Mutating a minibinder against a Bacillaceae acylphosphatase

The target is an acylphosphatase from Bacillaceae: MPRYDITVTGRVQGVGFRYFAQLEAKQRELTGWVKNEDDGSVRMEAEGKEEALNNFIRALAQARYPAEVDDIIPLTIESVETESDFRIIH

The starting design is a 69-residue minibinder: SLTDYFSEEEIQELKDVLAEDMQYFKREFEKGMKDPNSKLSKAELEELYKDQMTHLSTLSNQAQDAINE

Computed backbone of the complex, before any changes:
């Protein structure tokens, strides 16, 4: 299954965005992780069915106030295939 | 329901993550209030802060309620 490295910029830290991303990923049966970066972005890796990944990215772009997404930058990366959850990491 | 997607341990971790977000946003609010070049007025910053703290508190209470089930 495909895996994406995703960087999200905007007002995305301190606004419950990691929880939002985790819930959206779990609902779509995606595996991987999400974390805050020191530069103010949110970084994640997500793996699963391509349609679910595309819908996940679309959902991230529609995050509600007070979150405000400026850009989402996905890159295809090598699959891990052994993960069973989607976790918030530090 | 959160328990459809999260274990009890994960829900407790979410509460900690939400508390971290509250502290982060509080620091950003304080910086914005002191910044003469802030994009938002002081009134806009105060409204954003109130709205965000209410939002995060609601999510945290929902997680606590799920644990207490």
């Amino acid at each position: 299954m495909p895996r994406y490295d995703i960087t999200v910029t905007g007002r995305v830290q301190g606004v419950g965005f990691r929880y939002f991303a985790q819930l959206e990923a779990k609902q779509r049966e995606l595996t991987g992780w999400v974390k805050n970066e020191d530069d103010g972005s949110v970084r994640m890796e997500a793996e699963g069915k391509e349609e679910a990944l595309n819908n996940f990215i679309r959902a991230l772009a529609q995050a509600r106030y007070p979150a405000e997404v400026d850009d989402i930058i996905p890159l295809t990366i090598e699959s891990v295939e052994t993960e069973s959850d989607f976790r918030i990491i530090h | 329901s959160l328990t459809d997607y999260f274990s009890e341990e994960e829900i407790q971790e979410l509460k900690d993550v939400l508390a971290e977000d509250m502290q982060y946003f509080k620091r950003e609010f304080e910086k914005g209030m002191k910044d003469p070049n802030s994009k938002l007025s002081k009134a806009e910053l105060e409204e954003l802060y109130k709205d965000q703290m209410t939002h995060l508190s609601t999510l945290s209470n929902q997680a606590q309620d799920a644990i207490n089930e």

The site centres on a target helix carrying Arg18, Tyr19, Gln22, Leu23, Lys26 and Gln27. Beside it lie a loop with Arg11, Gln13, Gly14, Val15 and Gly16, a second with Tyr65 and Pro66, and a stretch near the target's C terminus that includes Ile88. The binder meets this surface with an N-terminal loop and two helices. Every structure and every effect on binding described here is computed by a prediction model rather than measured.

Each mutant is made from the running best and compared with it, beginning with the starting design. Mutations always refer to the binder.

1. F6W enlarges Phe6, which sits in the binder's N-terminal loop and rests against target Tyr19, Gln22, Leu23 and Lys26. The mutation is predicted to diminish binding and is not kept. Trp6 gains a hydrogen bond to target Gln22 but loses contact with Tyr19. The larger ring probably fits this patch less well, and an added hydrogen bond need not make up for a poorer fit.

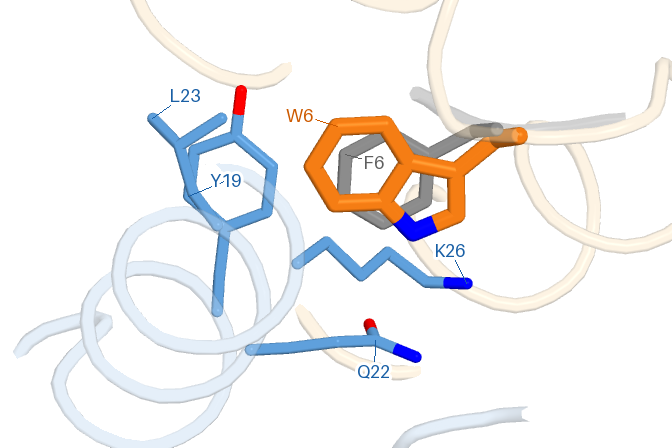
F6W is shown with the old side chain in gray, the new one in orange, and target Tyr19, Gln22, Leu23 and Lys26 in blue. Here and below, any dashes link polar atoms that lie close in one sampled model; the description keeps to bonds found in a majority of the models.

2. F6N replaces the same ring with a small amide, while E20V removes a helix 1 glutamate that forms a salt bridge with target Arg18. Together they are predicted to be strongly deleterious, and both are dropped. The mutant cannot be placed reliably on the target, so its contacts are unknown. Lost nonpolar packing, the lost charge pair or both could be responsible.

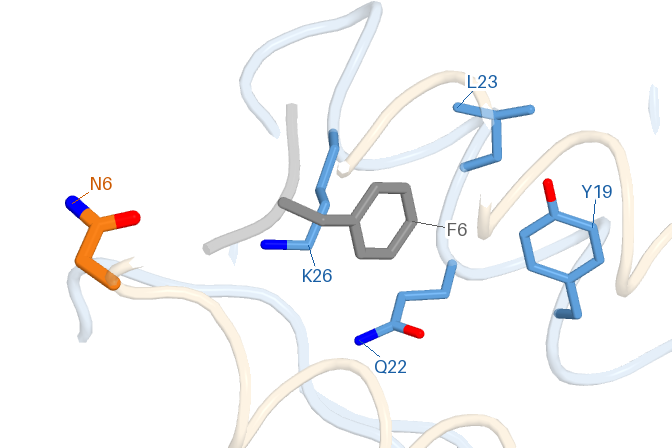
F6N is shown near target Tyr19, Gln22, Leu23 and Lys26, with the mutant laid onto the earlier design's pose.

3. D21A trims Asp21 in helix 1, which touches target Gly14, hydrogen bonds to the backbone of Gly16 and pairs with Arg18. This single mutation is predicted to diminish binding greatly, so the starting design stays. No dependable bound arrangement emerges. The likely reason is that a carboxylate can engage a backbone amide and an arginine at once, whereas a methyl group can do neither.

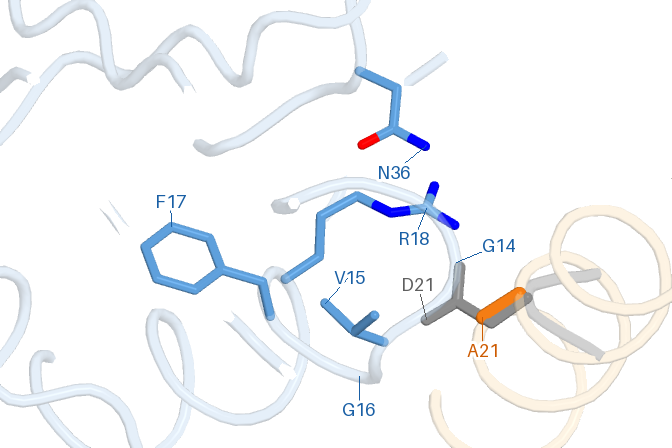
D21A is shown near target Gly14, Val15, Gly16, Phe17, Arg18 and Asn36, with the mutant laid onto the earlier design's pose.

4. L14V shortens a helix 1 leucine that lies against target Tyr19, and E47Q neutralizes a helix 2 glutamate with no lasting target contact. The pair is predicted to boost binding and becomes the running best. Val14 still meets target Tyr19, Gln47 grazes target Tyr65, and binder Tyr5 loses contact with target Leu23. A more compact side chain or one less negative charge may help, but the contacts do not explain the gain or single out either mutation.

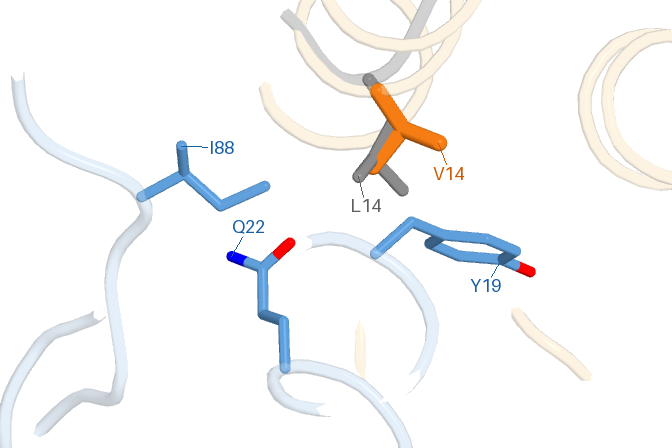
L14V is shown with target Tyr19, Gln22 and Ile88.

5. F6E puts a negative charge where Phe6 covers the target helix, and E20T replaces the glutamate paired with target Arg18. The combination is predicted to be highly deleterious and is set aside. Glu6 makes no stable contact, and Thr20 only brushes target Arg18. Binder Tyr5 shifts to target Gln22, giving up its backbone hydrogen bond to Lys26 and its packing against Gln27. This suggests that Phe6 helps position the loop, although the missing salt bridge may also matter.

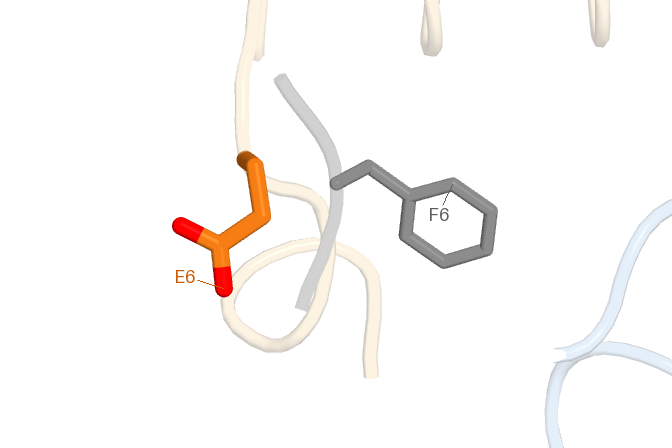
F6E is shown with the old binder laid onto the new pose and no target residue close enough to draw.

6. F6K puts a positive charge in place of the Phe6 ring, and L56F enlarges a helix 2 leucine that contacts target Val15. These mutations are predicted to diminish binding sharply, and neither is kept. Lys6 finds no steady partner, while Phe56 merely skims target Gly14 and Gly16. Binder Tyr5 again loses its hydrogen bond to target Lys26 and its contact with Gln27, and binder Leu48 leaves target Arg11. Lysine probably suits a partly nonpolar patch beside target Lys26 poorly, but the bulk at position 56 could share the blame.

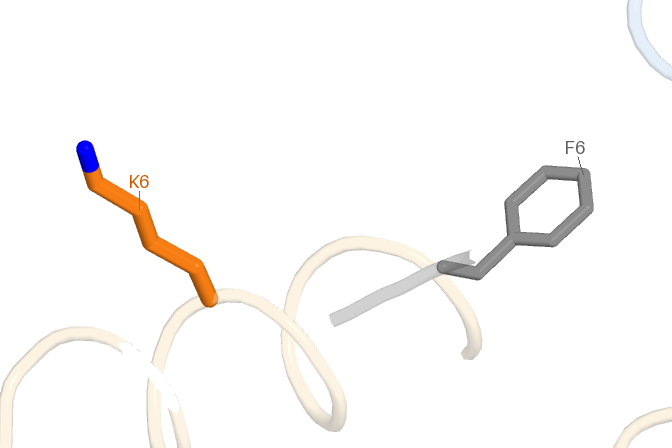
F6K is shown with the old binder laid onto the new pose and no target residue close enough to draw.

7. Y5Q changes the loop residue Tyr5, which lies against target Lys26 and Gln27 and makes a backbone hydrogen bond to Lys26. It is predicted to be strongly deleterious, leaving the running best unchanged. Gln5 keeps both interactions with target Lys26 but no longer contacts Gln27. The broad tyrosine ring appears to supply packing that a flexible amide cannot.

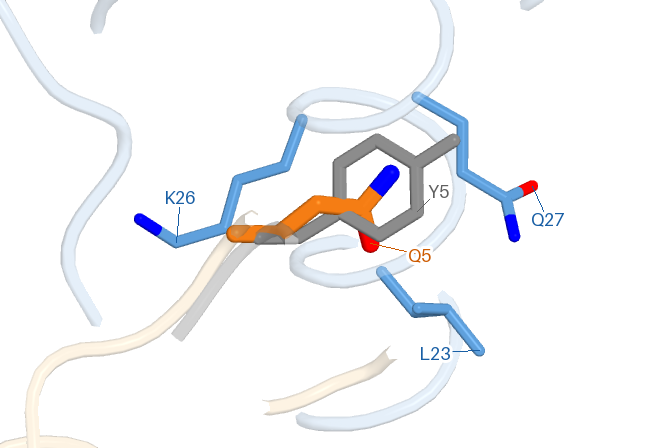
Y5Q is shown with target Leu23, Lys26 and Gln27.

8. L48F and L59S alter two helix 2 leucines, the first touching target Arg11 and Tyr65 and the second target Tyr19. The mutant is predicted to diminish binding greatly and is discarded. Phe48 adds a contact with target Pro66, but Ser59 hardly reaches Tyr19. Binder Asp51 also loses its hydrogen bond to target Tyr65, and binder Leu56 parts from target Val15. Crowding at one position, lost nonpolar cover at the other, or both may unseat the helix.

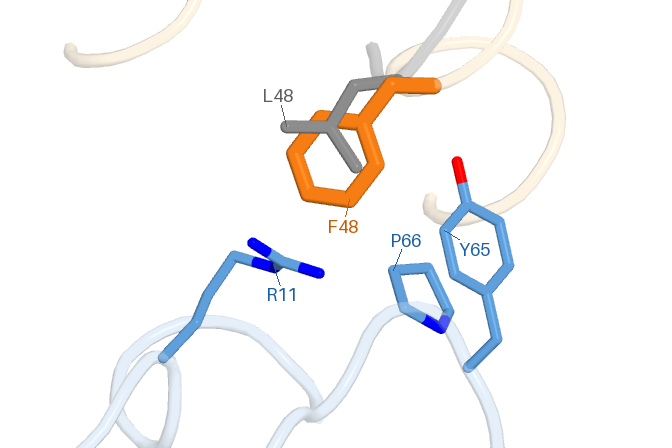
L48F is shown with target Arg11, Tyr65 and Pro66.

9. Y5N substitutes a shorter amide for the tyrosine that spans target Lys26 and Gln27. The change is predicted to be deleterious, so Tyr5 stays. Like glutamine, Asn5 retains the backbone hydrogen bond and packing with target Lys26 while losing Gln27, which again points to the value of the ring. The contacts do not show why asparagine costs less than glutamine.

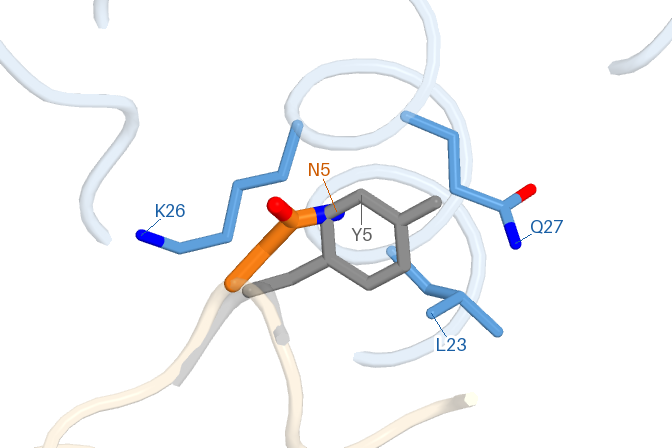
Y5N is shown with target Leu23, Lys26 and Gln27.

10. I11L changes a helix 1 residue with no regular target contact, and H55T replaces a helix 2 histidine resting on target Pro66. Predicted to be beneficial, both mutations pass into the running best. Leu11 remains off the interface and Thr55 still meets target Pro66. Elsewhere, binder Phe25 now contacts target Val15, and binder Leu48 reaches target Pro66. The helices may have settled a little differently, but this mutant cannot tell us which mutation is responsible.

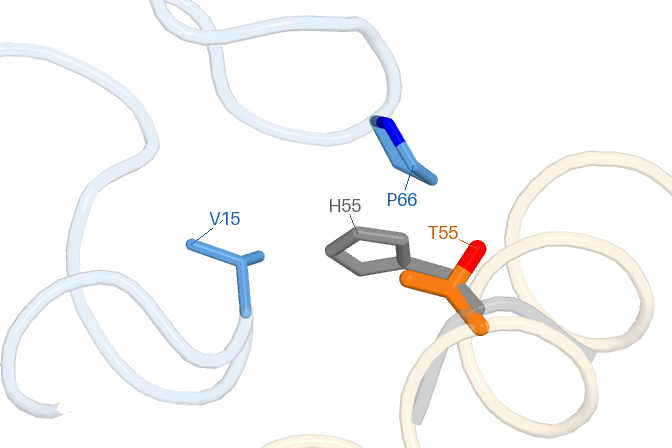
H55T is shown with target Val15 and Pro66.

11. F6L shrinks the side chain touching target Tyr19, Gln22, Leu23 and Lys26, and L18V shortens a helix 1 leucine that also meets Tyr19. The two are predicted to diminish binding severely and are not carried forward. Leu6 reaches only target Gln22 and Lys26, Val18 has no lasting contact, and binder Phe25 loses target Val15. Staying hydrophobic is apparently not enough: both replacements fall short of target Tyr19, though their separate costs are unknown.

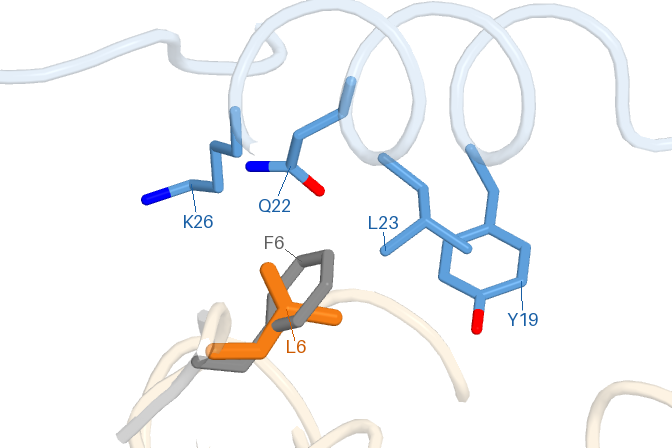
F6L is shown with target Tyr19, Gln22, Leu23 and Lys26.

12. F25A removes a helix 1 ring that leans on target Val15. The mutation is predicted to boost binding, and this mutant becomes the running best. Ala25 makes only glancing contact with target Gly14, and binder Leu48 loses target Pro66. The contacts alone do not explain the gain. One possibility is that less bulk lets the binder sit more comfortably against the glycine-rich target loop.

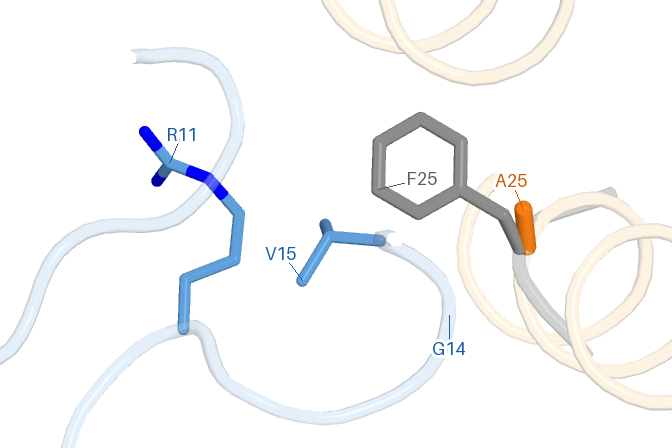
F25A is shown with target Arg11, Gly14 and Val15.

13. T55H restores histidine in place of the threonine on target Pro66. The reversal is predicted to be neutral, so Thr55 remains. His55 keeps that contact and adds a hydrogen bond to the backbone of target Val15, without evident benefit. This hints that I11L contributed to the gain in mutant 10, although F25A has since changed the background.

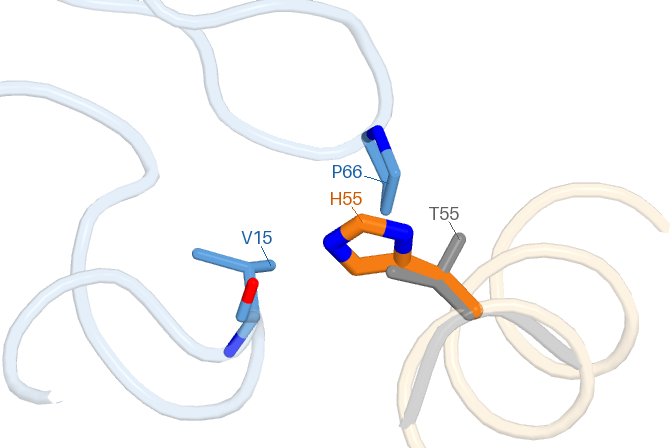
T55H is shown with target Val15 and Pro66.

14. P36S alters a proline in the loop between the binder's helices, where it has no persistent contact with the target. Predicted binding is essentially unchanged, and the mutation is not adopted. Ser36 also stays off the interface, which probably explains why a more flexible residue makes little difference.

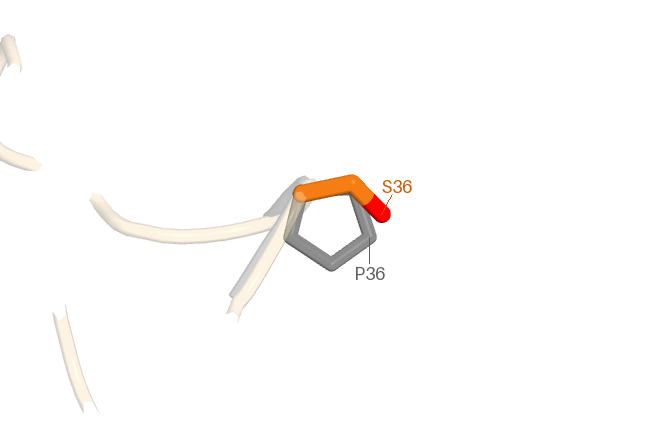
P36S is shown with no target residue close enough to draw.

15. Y24I exchanges a helix 1 tyrosine, lying against target Gln13 and Gly14, for a branched aliphatic residue. The swap is predicted to be neutral, and the running best keeps Tyr24. Ile24 touches the same two residues, and binder Glu13 gains a salt bridge with target Arg87. Nonpolar packing seems sufficient here, with no particular need for a ring or hydroxyl.

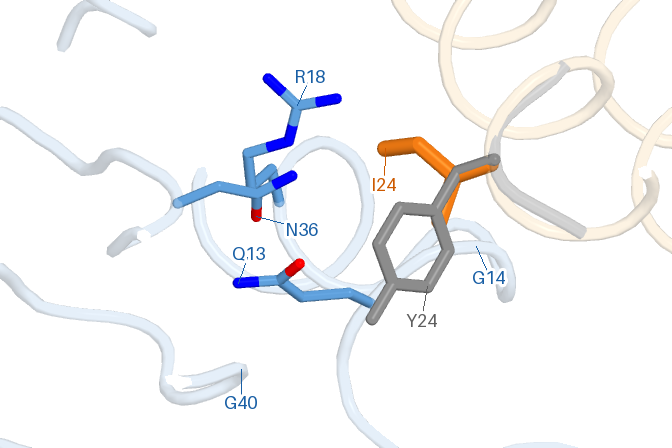
Y24I is shown with target Gln13, Gly14, Arg18, Asn36 and Gly40.

16. Q47V and L48Q change neighbours in helix 2, where Gln47 grazes target Tyr65 and Leu48 contacts target Arg11 and Tyr65. Their joint effect on binding is predicted to be negligible, and neither is retained. Val47 still only brushes target Tyr65. Gln48 loses that tyrosine but stays against target Arg11 and hydrogen bonds to it, while binder Gln52 loses its hydrogen bond to the backbone of target Gly14. The gains and losses may roughly cancel.

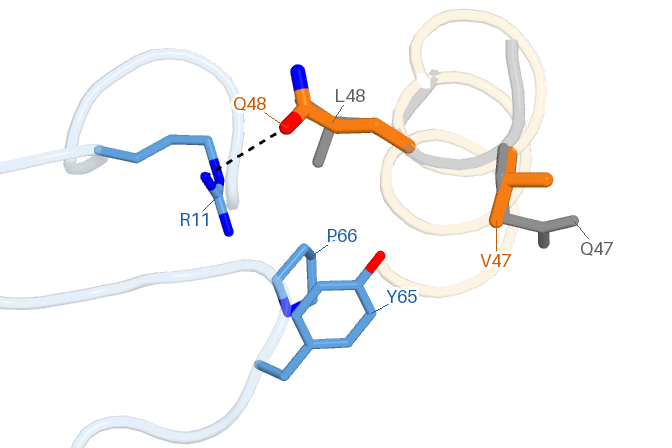
L48Q and Q47V are shown with target Arg11, Tyr65 and Pro66.

17. F6W enlarges Phe6 in the current background, where it still touches target Tyr19, Gln22, Leu23 and Lys26. As in mutant 1, it is predicted to be deleterious and is not kept. This time Trp6 holds all four contacts as well as a hydrogen bond to target Gln22. However, binder Leu2 loses target Leu23 and binder Leu18 loses target Tyr19. In both backgrounds, the larger ring seems to fit only at the expense of packing on the target helix.

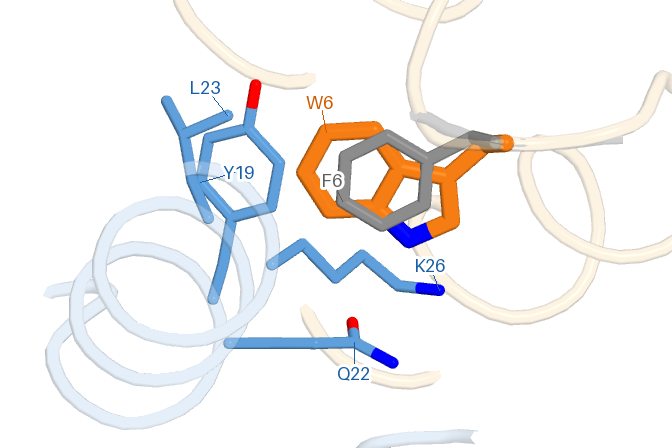
F6W is shown with target Tyr19, Gln22, Leu23 and Lys26.

The best design overall is mutant 12, which carries I11L, L14V, F25A, E47Q and H55T. It is predicted to bind far better than the starting design, and its interface is modelled with confidence.

Its sequence is: SLTDYFSEEELQEVKDVLAEDMQYAKREFEKGMKDPNSKLSKAELEQLYKDQMTTLSTLSNQAQDAINE

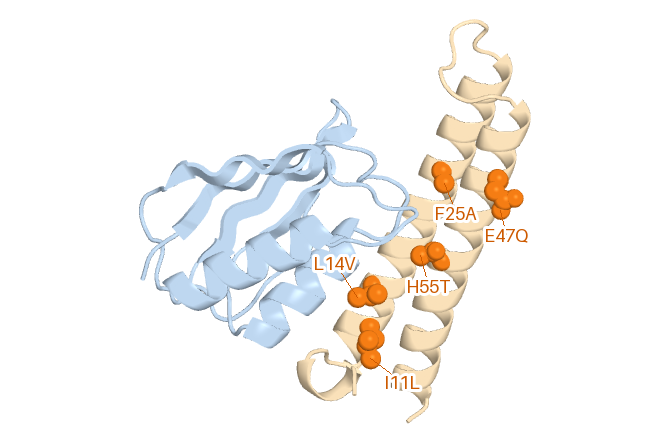
The final complex is shown with the target in pale blue, the binder in pale orange, and the side chains that differ from the start as orange spheres.

Against this target, the predictions favor two aromatic residues in the binder's N-terminal loop: Tyr5 across target Lys26 and Gln27, and Phe6 among target Tyr19, Gln22, Leu23 and Lys26. They also favor aliphatic side chains around target Tyr19, supplied by binder Val14, Leu18 and Leu59. The clearest polar anchor is binder Asp21, whose carboxylate engages target Arg18 and the Gly16 backbone, with binder Glu20 adding a second salt bridge to that arginine. In helix 2, the favored design keeps hydrogen bonds from Asp51 to target Tyr65 and from Gln52 to the backbone of target Gly14, along with Leu56 against target Val15.

Alanine is preferred to phenylalanine at binder position 25, while positions 24, 36 and 55 tolerate the alternatives tried. The predictions argue directly against amides at position 5, tryptophan at 6 and alanine at 21. On the less certain evidence of paired mutations, they also discourage polar or smaller residues at 6, shorter side chains at 18 and 59, loss of the acid at 20, and phenylalanine at 48 or 56.